# Shaping a minibinder for a Synechococcus DUF1993 protein

This site on a DUF1993 domain-containing protein from unclassified Synechococcus posed a problem of mixed chemistry. Its loops carried aromatic rings and prolines, while acidic and basic side chains lay along both loops and helices. A binder had to cover nonpolar surface while accommodating polar groups that are costly to take out of water.

The target sequence was: MSTDLHTLAIRQLKRVLSNLQEILRLAAADLEARGIDETVLLASRLYPDMFDLQQQVQAATDIARRGAARLIGEDPSSLPDNAPSFEGLIARIDTTLAQLEAFPAEAFIGKEQSSVVMPIPKSFGGGKLTFHALEFLTDFLLPNVYFHTTTAYAILRHNGVNIGKRDFLGMALSNS

The starting 76-residue minibinder was: MTLREQAELLLRHPDDPEIQRELYRMAREQARETGDREAMILANRIADGAIDFGADFEERFKRIVSEAAREFLASR

In silico complex, binder last:
């Protein structure tokens, strides 16, 4: 695996989101075959205090894009929330993948030891969290994206969608 | 003041940081002391909502806290 910051961040973020996108396609096909209204599944959550499926996917895409931008000193706004639909979430992932691809590798050169600063809400005392960029990637950004993408997977699996670990890892069987 | 009254106050002043903080503190404490599951749900939604920092964080957090308060009040 390359040790440059752009490759480590962008490749992993694109891979996990691409795998989630395929999982969403499999889920949409499964729901149609079973005659299940997608809005019911999109509103499903593992527990009342957790995000629902729609929100898990939206969070994963926003955290990935904003996190990549923060590695180079930027902090863009989130995408607007989608109306609940698998098609909308799949399109959101397309948009996010294109945005991740658009980050120029040159912008990441020399950033491994730079500071990433995240503000703390006033209701929790204010101030800021500061990371070295590589530590931000490994300790916050990737775990946070994996939390939301894994939770989206778990909601789907808990509801009987025929997906497994291979789908999450992107290890498709080749029968061509 | 009760947790329900604090949640109602939050909905009247959804962007006030002190009201947000007090709602979280009261919810966490009531859940811890009494095992109140709805208070636990309220506290956890607020705490998890505070983790996702960003340029639009304050507006997103206001929405999360307001939604959590509304659902708590509806739960009886």
């Amino acid at each position: 695996m390359s040790t440059d910051l752009h490759t480590l961040a962008i490749r992993q973020l694109k891979r996990v989101l691409s795998n989630l996108q395929e999982i969403l396609r499999l889920a949409a096909a499964d729901l149609e075959a079973r005659g299940i209204d997608e809005t019911v599944l999109l509103a499903s959550r593992l527990y009342p205090d957790m995000f629902d499926l729609q929100q898990q996917v939206q969070a994963a895409t926003d955290i990935a894009r904003r996190g990549a931008a923060r590695l180079i000193g930027e902090d863009p706004s989130s995408l607007p929330d989608n109306a609940p639909s698998f098609e909308g979430l799949i399109a959101r992932i397309d948009t996010t993948l294109a945005q991740l691809e658009a980050f120029p590798a040159e912008a990441f050169i020399g950033k491994e030891q730079s500071s990433v600063v995240m503000p703390i809400p006033k209701s929790f005392g204010g101030g800021k969290l500061t990371f070295h960029a590589l530590e931000f990637l490994t300790d916050f950004l990737l775990p946070n994206v994996y939390f939301h993408t894994t939770t989206a997977y778990a909601i789907l699996r808990h509801n009987g969608v025929n997906i497994g670990k291979r789908d999450f890892l992107g290890m498709a069987l080749s029968n061509s | 003041m009760t947790l329900r009254e604090q949640a109602e106050l939050l909905l009247r002043h959804p962007d006030d940081p002190e009201i947000q903080r007090e709602l979280y503190r009261m919810a966490r404490e009531q859940a811890r002391e009494t095992g109140d599951r709805e208070a636990m749900i309220l506290a956890n939604r607020i705490a998890d909502g505070a983790i996702d920092f960003g340029a639009d964080f304050e507006e997103r957090f206001k929405r999360i806290v307001s939604e959590a308060a509304r659902e708590f009040l509806a739960s009886r």

All structures and shifts in binding described here came from computation, not measurement. Each design was built on the current lead, the best binder up to that point, and all changes were to the binder.

## 1. R45Q

Binder Arg45, in helix 3, lay against target Asp49 and close to the target's own Arg45. Carrying R45Q, the binder was predicted to bind less well than the starting design, which remained the current lead. Glutamine kept the Asp49 contact and removed the meeting of like charges, so the contacts did not explain the loss.

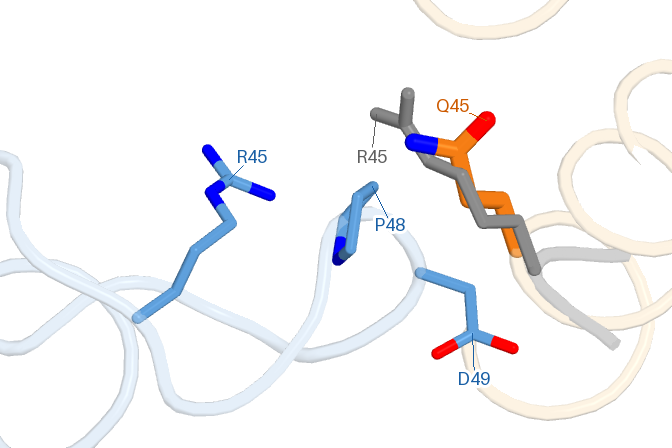
R45Q is shown near target Arg45, Pro48 and Asp49, with the old side chain gray, the new one orange and target residues blue. Throughout, dashed lines are the polar contacts of just the one model drawn; some don't hold up in repeat predictions, and the text doesn't count them.

## 2. N44Y

Binder Asn44, also in helix 3, hydrogen-bonded to target Asp49. If tested, N44Y would be expected to come out far behind the current lead. The modelling gave no reliable placement for this complex. Possibly the aromatic ring was too bulky to fit beside that loop.

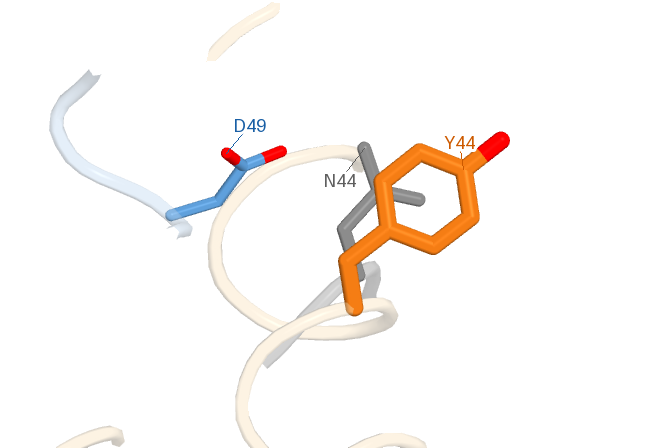
N44Y is shown beside target Asp49.

## 3. E58D and F72Y

In binder helix 4, Glu58 grazed target Pro121 and Lys122, while Phe72 had no lasting contact. As a variant of the current lead, this design was predicted to be about equally effective, and it was not kept. Asp58 hydrogen-bonded to target Ser78, and Tyr72 stayed unengaged. Binder Asp56 gained a salt bridge to target Arg70 as binder Phe61 left target Phe124, so gains and losses may have cancelled.

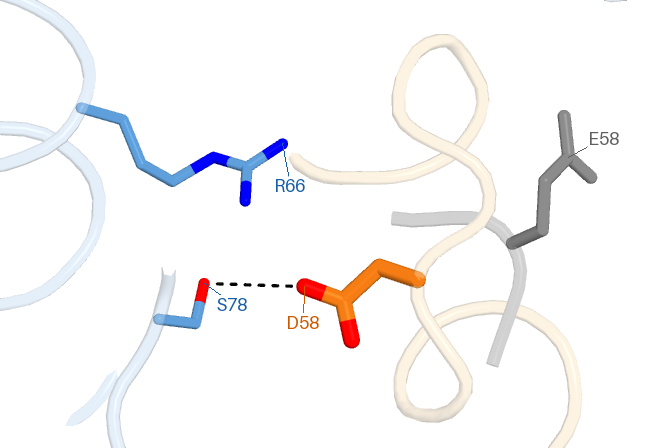
E58D is shown near target Arg66 and Ser78, with the old binder superimposed on the new pose.

## 4. Q20G, R37E and N44G

Gln20 in binder helix 2 rested on target Ser123, while Arg37 and Asn44 in helix 3 hydrogen-bonded to target Tyr47 and Asp49, respectively. With these three changes, the binder was impaired in predicted binding, and the current lead stood. Each replacement only brushed its former partner. Lost hydrogen bonds or glycine's tendency to loosen helices could have contributed, but no change was isolated.

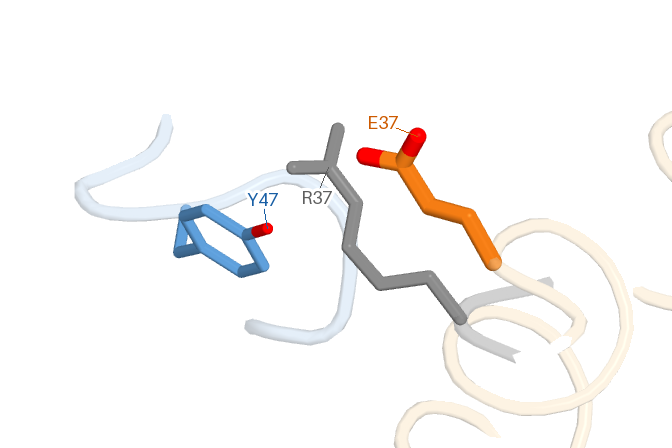
R37E is shown beside target Tyr47.

## 5. A47L

Ala47 in binder helix 3 only just reached target Phe124. In a test, A47L would be expected to finish ahead of the current lead, and it was carried forward. Leucine settled against the Phe124 ring, probably burying nonpolar surface that a methyl group could not. Among other shifts, binder Phe53 gained contacts with target Phe51 and Ala59.

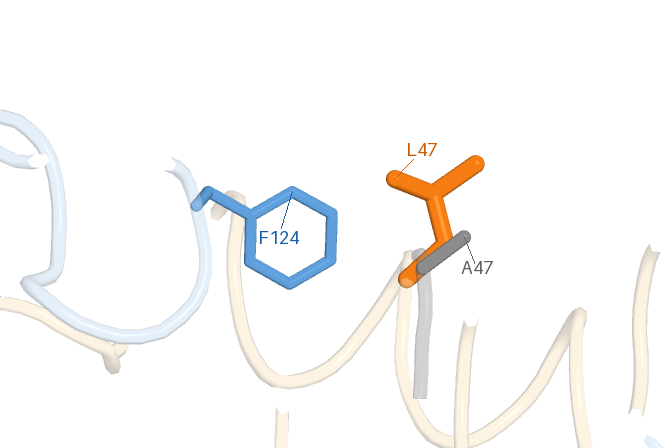
A47L is shown beside target Phe124.

## 6. R37L

In the current lead, binder Arg37 now only skimmed target Tyr47. The R37L variant was modelled as a similarly effective binder and was not adopted. Leucine touched Tyr47 just as lightly, suggesting that this position contributed little.

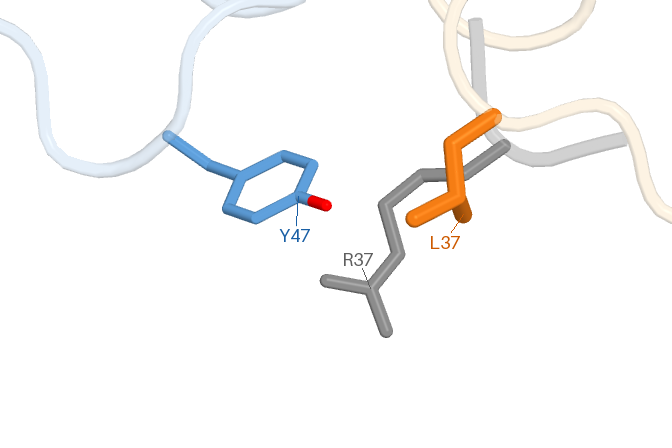
R37L is shown beside target Tyr47.

## 7. G49A, D56E and F57D

In binder helix 3, Gly49 grazed target Phe51, and Asp56 touched target Arg66 and formed a salt bridge with Arg70. Binder Phe57, in the following loop, lay against target Arg66 and Ser78. Carrying all three changes, the binder improved in predicted binding and became the current lead.

Ala49 and Glu56 kept their predecessors' contacts, while Asp57 sat near the like charge of target Asp62. Binder Arg60 gained a contact with target Asp81. These contacts offered no clear explanation, and no single change could be credited.

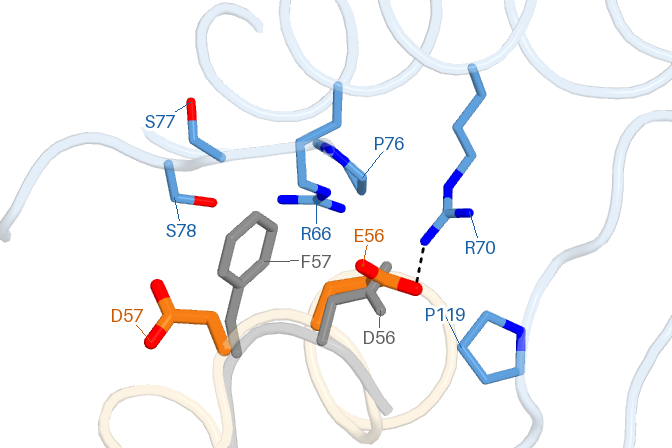
D56E and F57D are shown with target residues including Arg66, Arg70 and Ser78.

## 8. F53Y and F61Y

Phe53 in binder helix 3 leaned on target Phe51 and Ala59, and Phe61 in helix 4 brushed target Ser123 and Phe124. If tested, the pair would be expected to outperform the current lead, and both were kept.

Tyr53 hydrogen-bonded to target Asp62, and Tyr61 to target Ser123. Binder Glu58 gained a salt bridge to target Lys122, and binder Asp57 no longer crowded Asp62. The added hydroxyls probably suited rings lying beside polar partners, although their separate contributions were unknown.

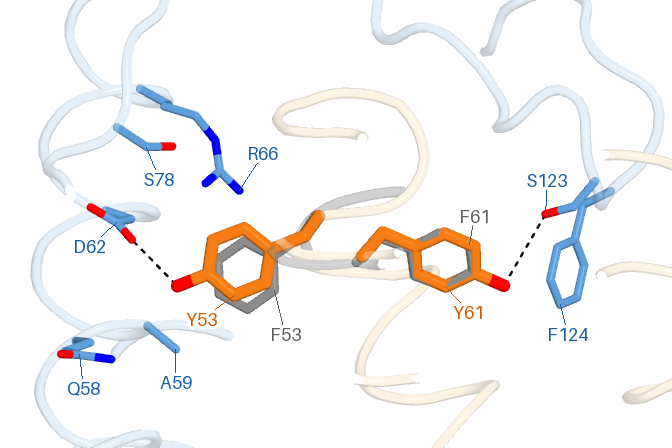
F53Y and F61Y are shown with target residues including Ala59, Asp62, Ser123 and Phe124.

## 9. M40R

Met40 in binder helix 3 made glancing contact with target Tyr47 and Asp49. As a variant of the current lead, M40R was computed to bind about as well and was not retained. Arginine hydrogen-bonded to Tyr47, perhaps merely replacing a bond to water.

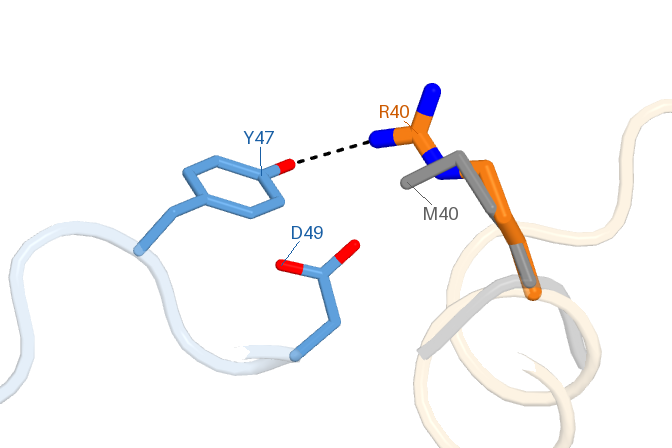
M40R is shown near target Tyr47 and Asp49.

## 10. R45Q, A55L and R60A

Binder Arg45 touched target Asp49 and now hydrogen-bonded to the Pro48 backbone. Ala55 in binder helix 3 rested on target Pro119 and Pro121. Arg60 in binder helix 4 formed salt bridges with target Asp62 and Asp81 and a hydrogen bond to the Leu79 backbone. With these changes, predicted binding fell far below that of the current lead.

Leu55 added a contact with target Ile120, but Gln45 lost the backbone bond and Ala60 held no partner. Dismantling the Arg60 network was a plausible cause, though R45Q had already been unfavorable alone and Leu55 could not be cleared.

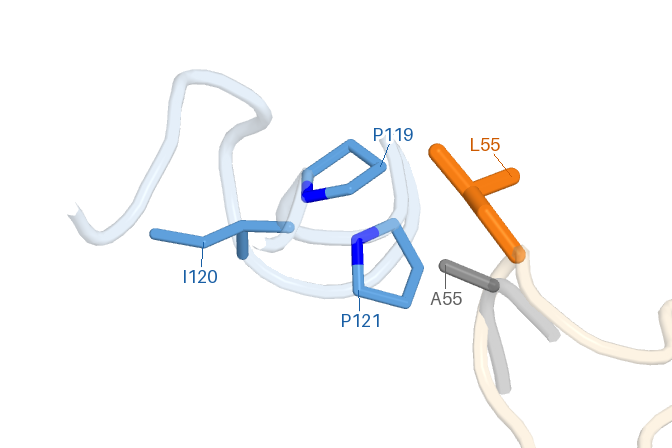
A55L is shown beside target Pro119, Ile120 and Pro121.

## 11. E8R and M40R

Glu8 in binder helix 1 had no persistent target contact, and binder Met40 skimmed target Tyr47 and Asp49. If tested, this design would be expected to run level with the current lead, so neither change was kept. Arg8 found no partner, while Arg40 formed a salt bridge with Asp49, whose benefit may have been offset by the cost of shedding water.

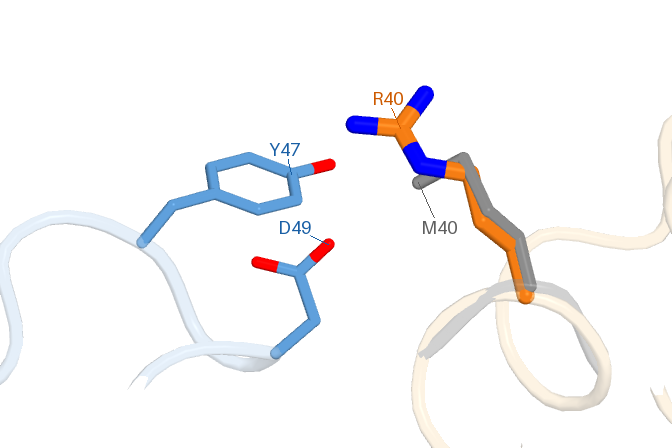
M40R is shown with target Tyr47 and Asp49.

## 12. E8R

The unengaged binder Glu8 was next changed alone. This variant was predicted to be about as effective as the current lead, which stayed in place. Arginine also remained clear of the target, consistent with a position outside the interface.

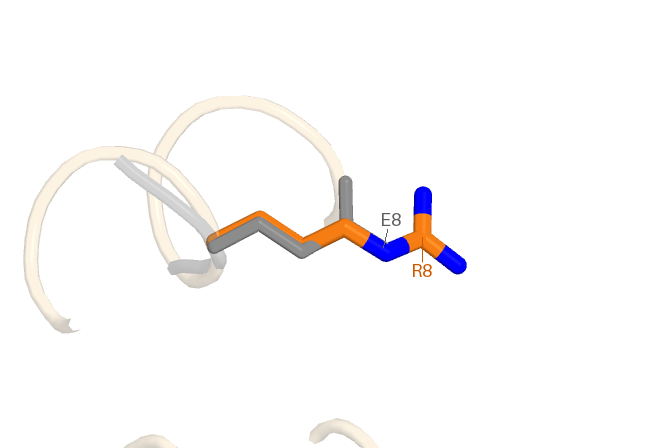
E8R is shown with no target residue near enough to draw.

## 13. N44G

Binder Asn44 still hydrogen-bonded to target Asp49. Carrying N44G, the binder was essentially unchanged in predicted binding, and the current lead stood. Glycine hardly reached Asp49, but binder Arg45 formed a backbone-to-backbone hydrogen bond with it, possibly compensating. This suggested that tyrosine's bulk was the trouble in design 2, and pointed toward the other changes in design 4, although both used an earlier lead.

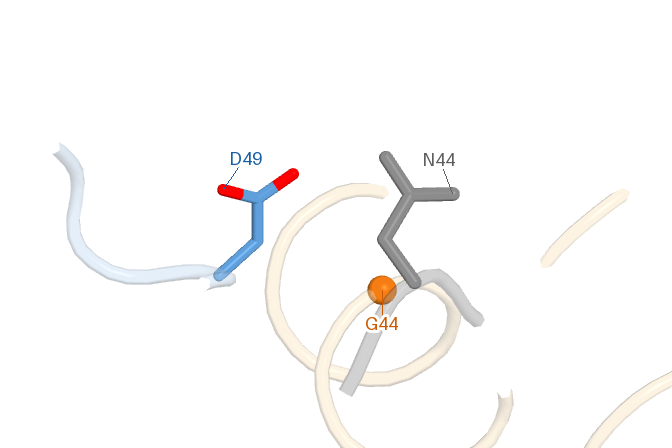
N44G is shown beside target Asp49.

## 14. Y24F

Tyr24 in binder helix 2 lay against target Phe124. In a test, Y24F would be expected to come out even with the current lead, and it was not adopted. Phenylalanine preserved the contact, implying that the hydroxyl was dispensable here.

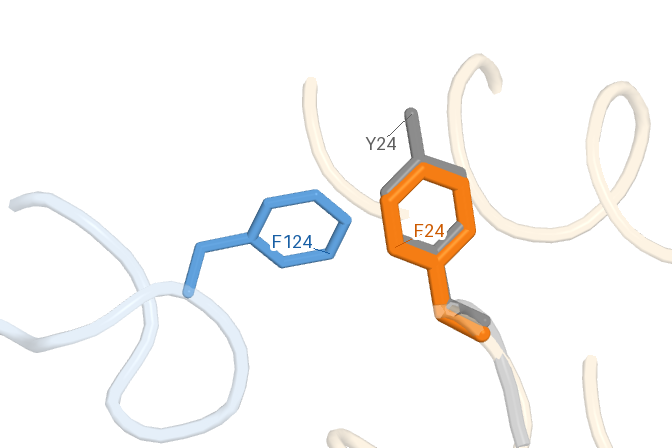
Y24F is shown beside target Phe124.

## 15. E58Y and R60F

Binder Glu58 paired with target Lys122, while binder Arg60 engaged target Asp62, Asp81 and Leu79. As a variant of the current lead, this design was a weaker predicted binder and was dropped. Tyr58 had no stable contact, and Phe60 rested on target Gln55. The rings probably could not replace the salt bridges, though neither change was isolated.

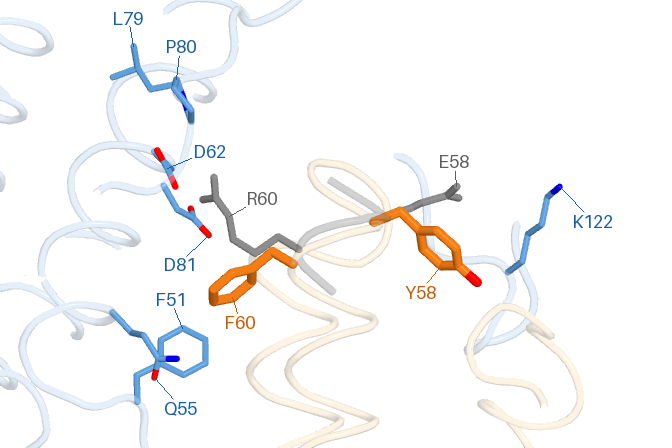
R60F and E58Y are shown with target residues including Gln55, Asp62, Asp81 and Lys122.

## 16. Y24I and Y53P

Binder Tyr24 contacted target Phe124, and binder Tyr53 hydrogen-bonded to target Asp62. Carrying both changes, the binder was severely impaired in predicted binding relative to the current lead. Ile24 still met Phe124, but Pro53 lost Asp62 and only grazed target Arg66. Proline, lacking a backbone NH, may also have distorted helix 3, although Y24I could have shared the blame.

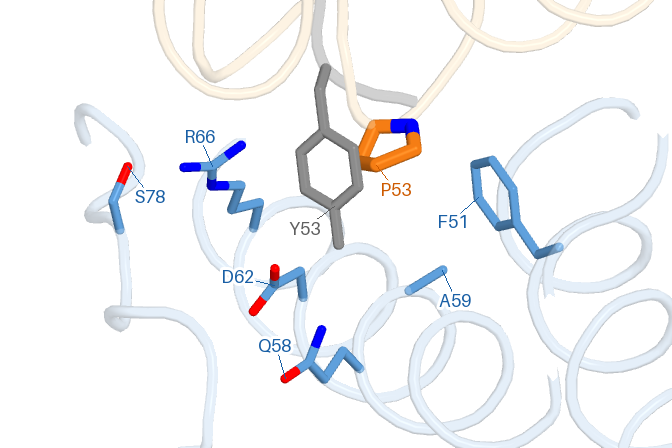
Y53P is shown with target residues including Phe51, Asp62 and Arg66.

## What this target wants from a binder

Design 8 was the overall best, carrying A47L, G49A, F53Y, D56E, F57D and F61Y. It was predicted to bind far better than the start, with a confidently modelled interface.

Its sequence was: MTLREQAELLLRHPDDPEIQRELYRMAREQARETGDREAMILANRILDAAIDYGAEDEERYKRIVSEAAREFLASR

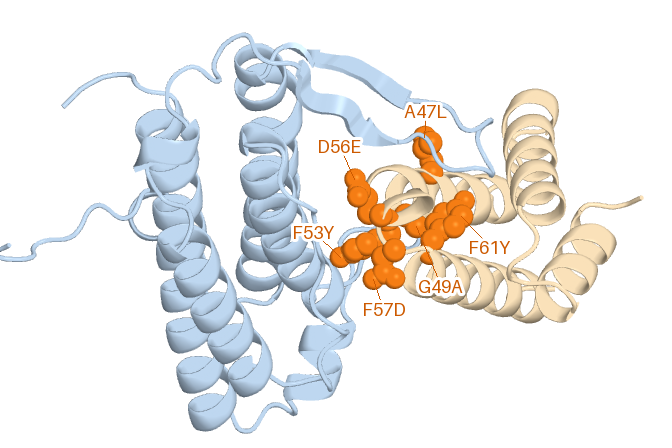
The final complex is shown with the target pale blue, the binder pale orange and side chains that differ from the start as orange spheres.

The predictions favored nonpolar cover for target Phe124, from leucine at binder position 47, the only improvement traced to a single change, and either tyrosine or phenylalanine at 24. They also favored tyrosines at 53 and 61, as a pair, hydrogen-bonding to target Asp62 and Ser123.

Around these, the favored design matched charges: binder Arg60 with target Asp62 and Asp81, binder Glu56 with target Arg66 and Arg70, and binder Glu58 with target Lys122. Arginine was preferred to glutamine at binder position 45, despite a nearby positive charge.

The predictions argued against a bulky ring at binder position 44, and against combinations that removed Arg60, put proline at 53, or joined glycines at 20 and 44 with glutamate at 37. Extra polar bonds from position 40 brought no predicted gain.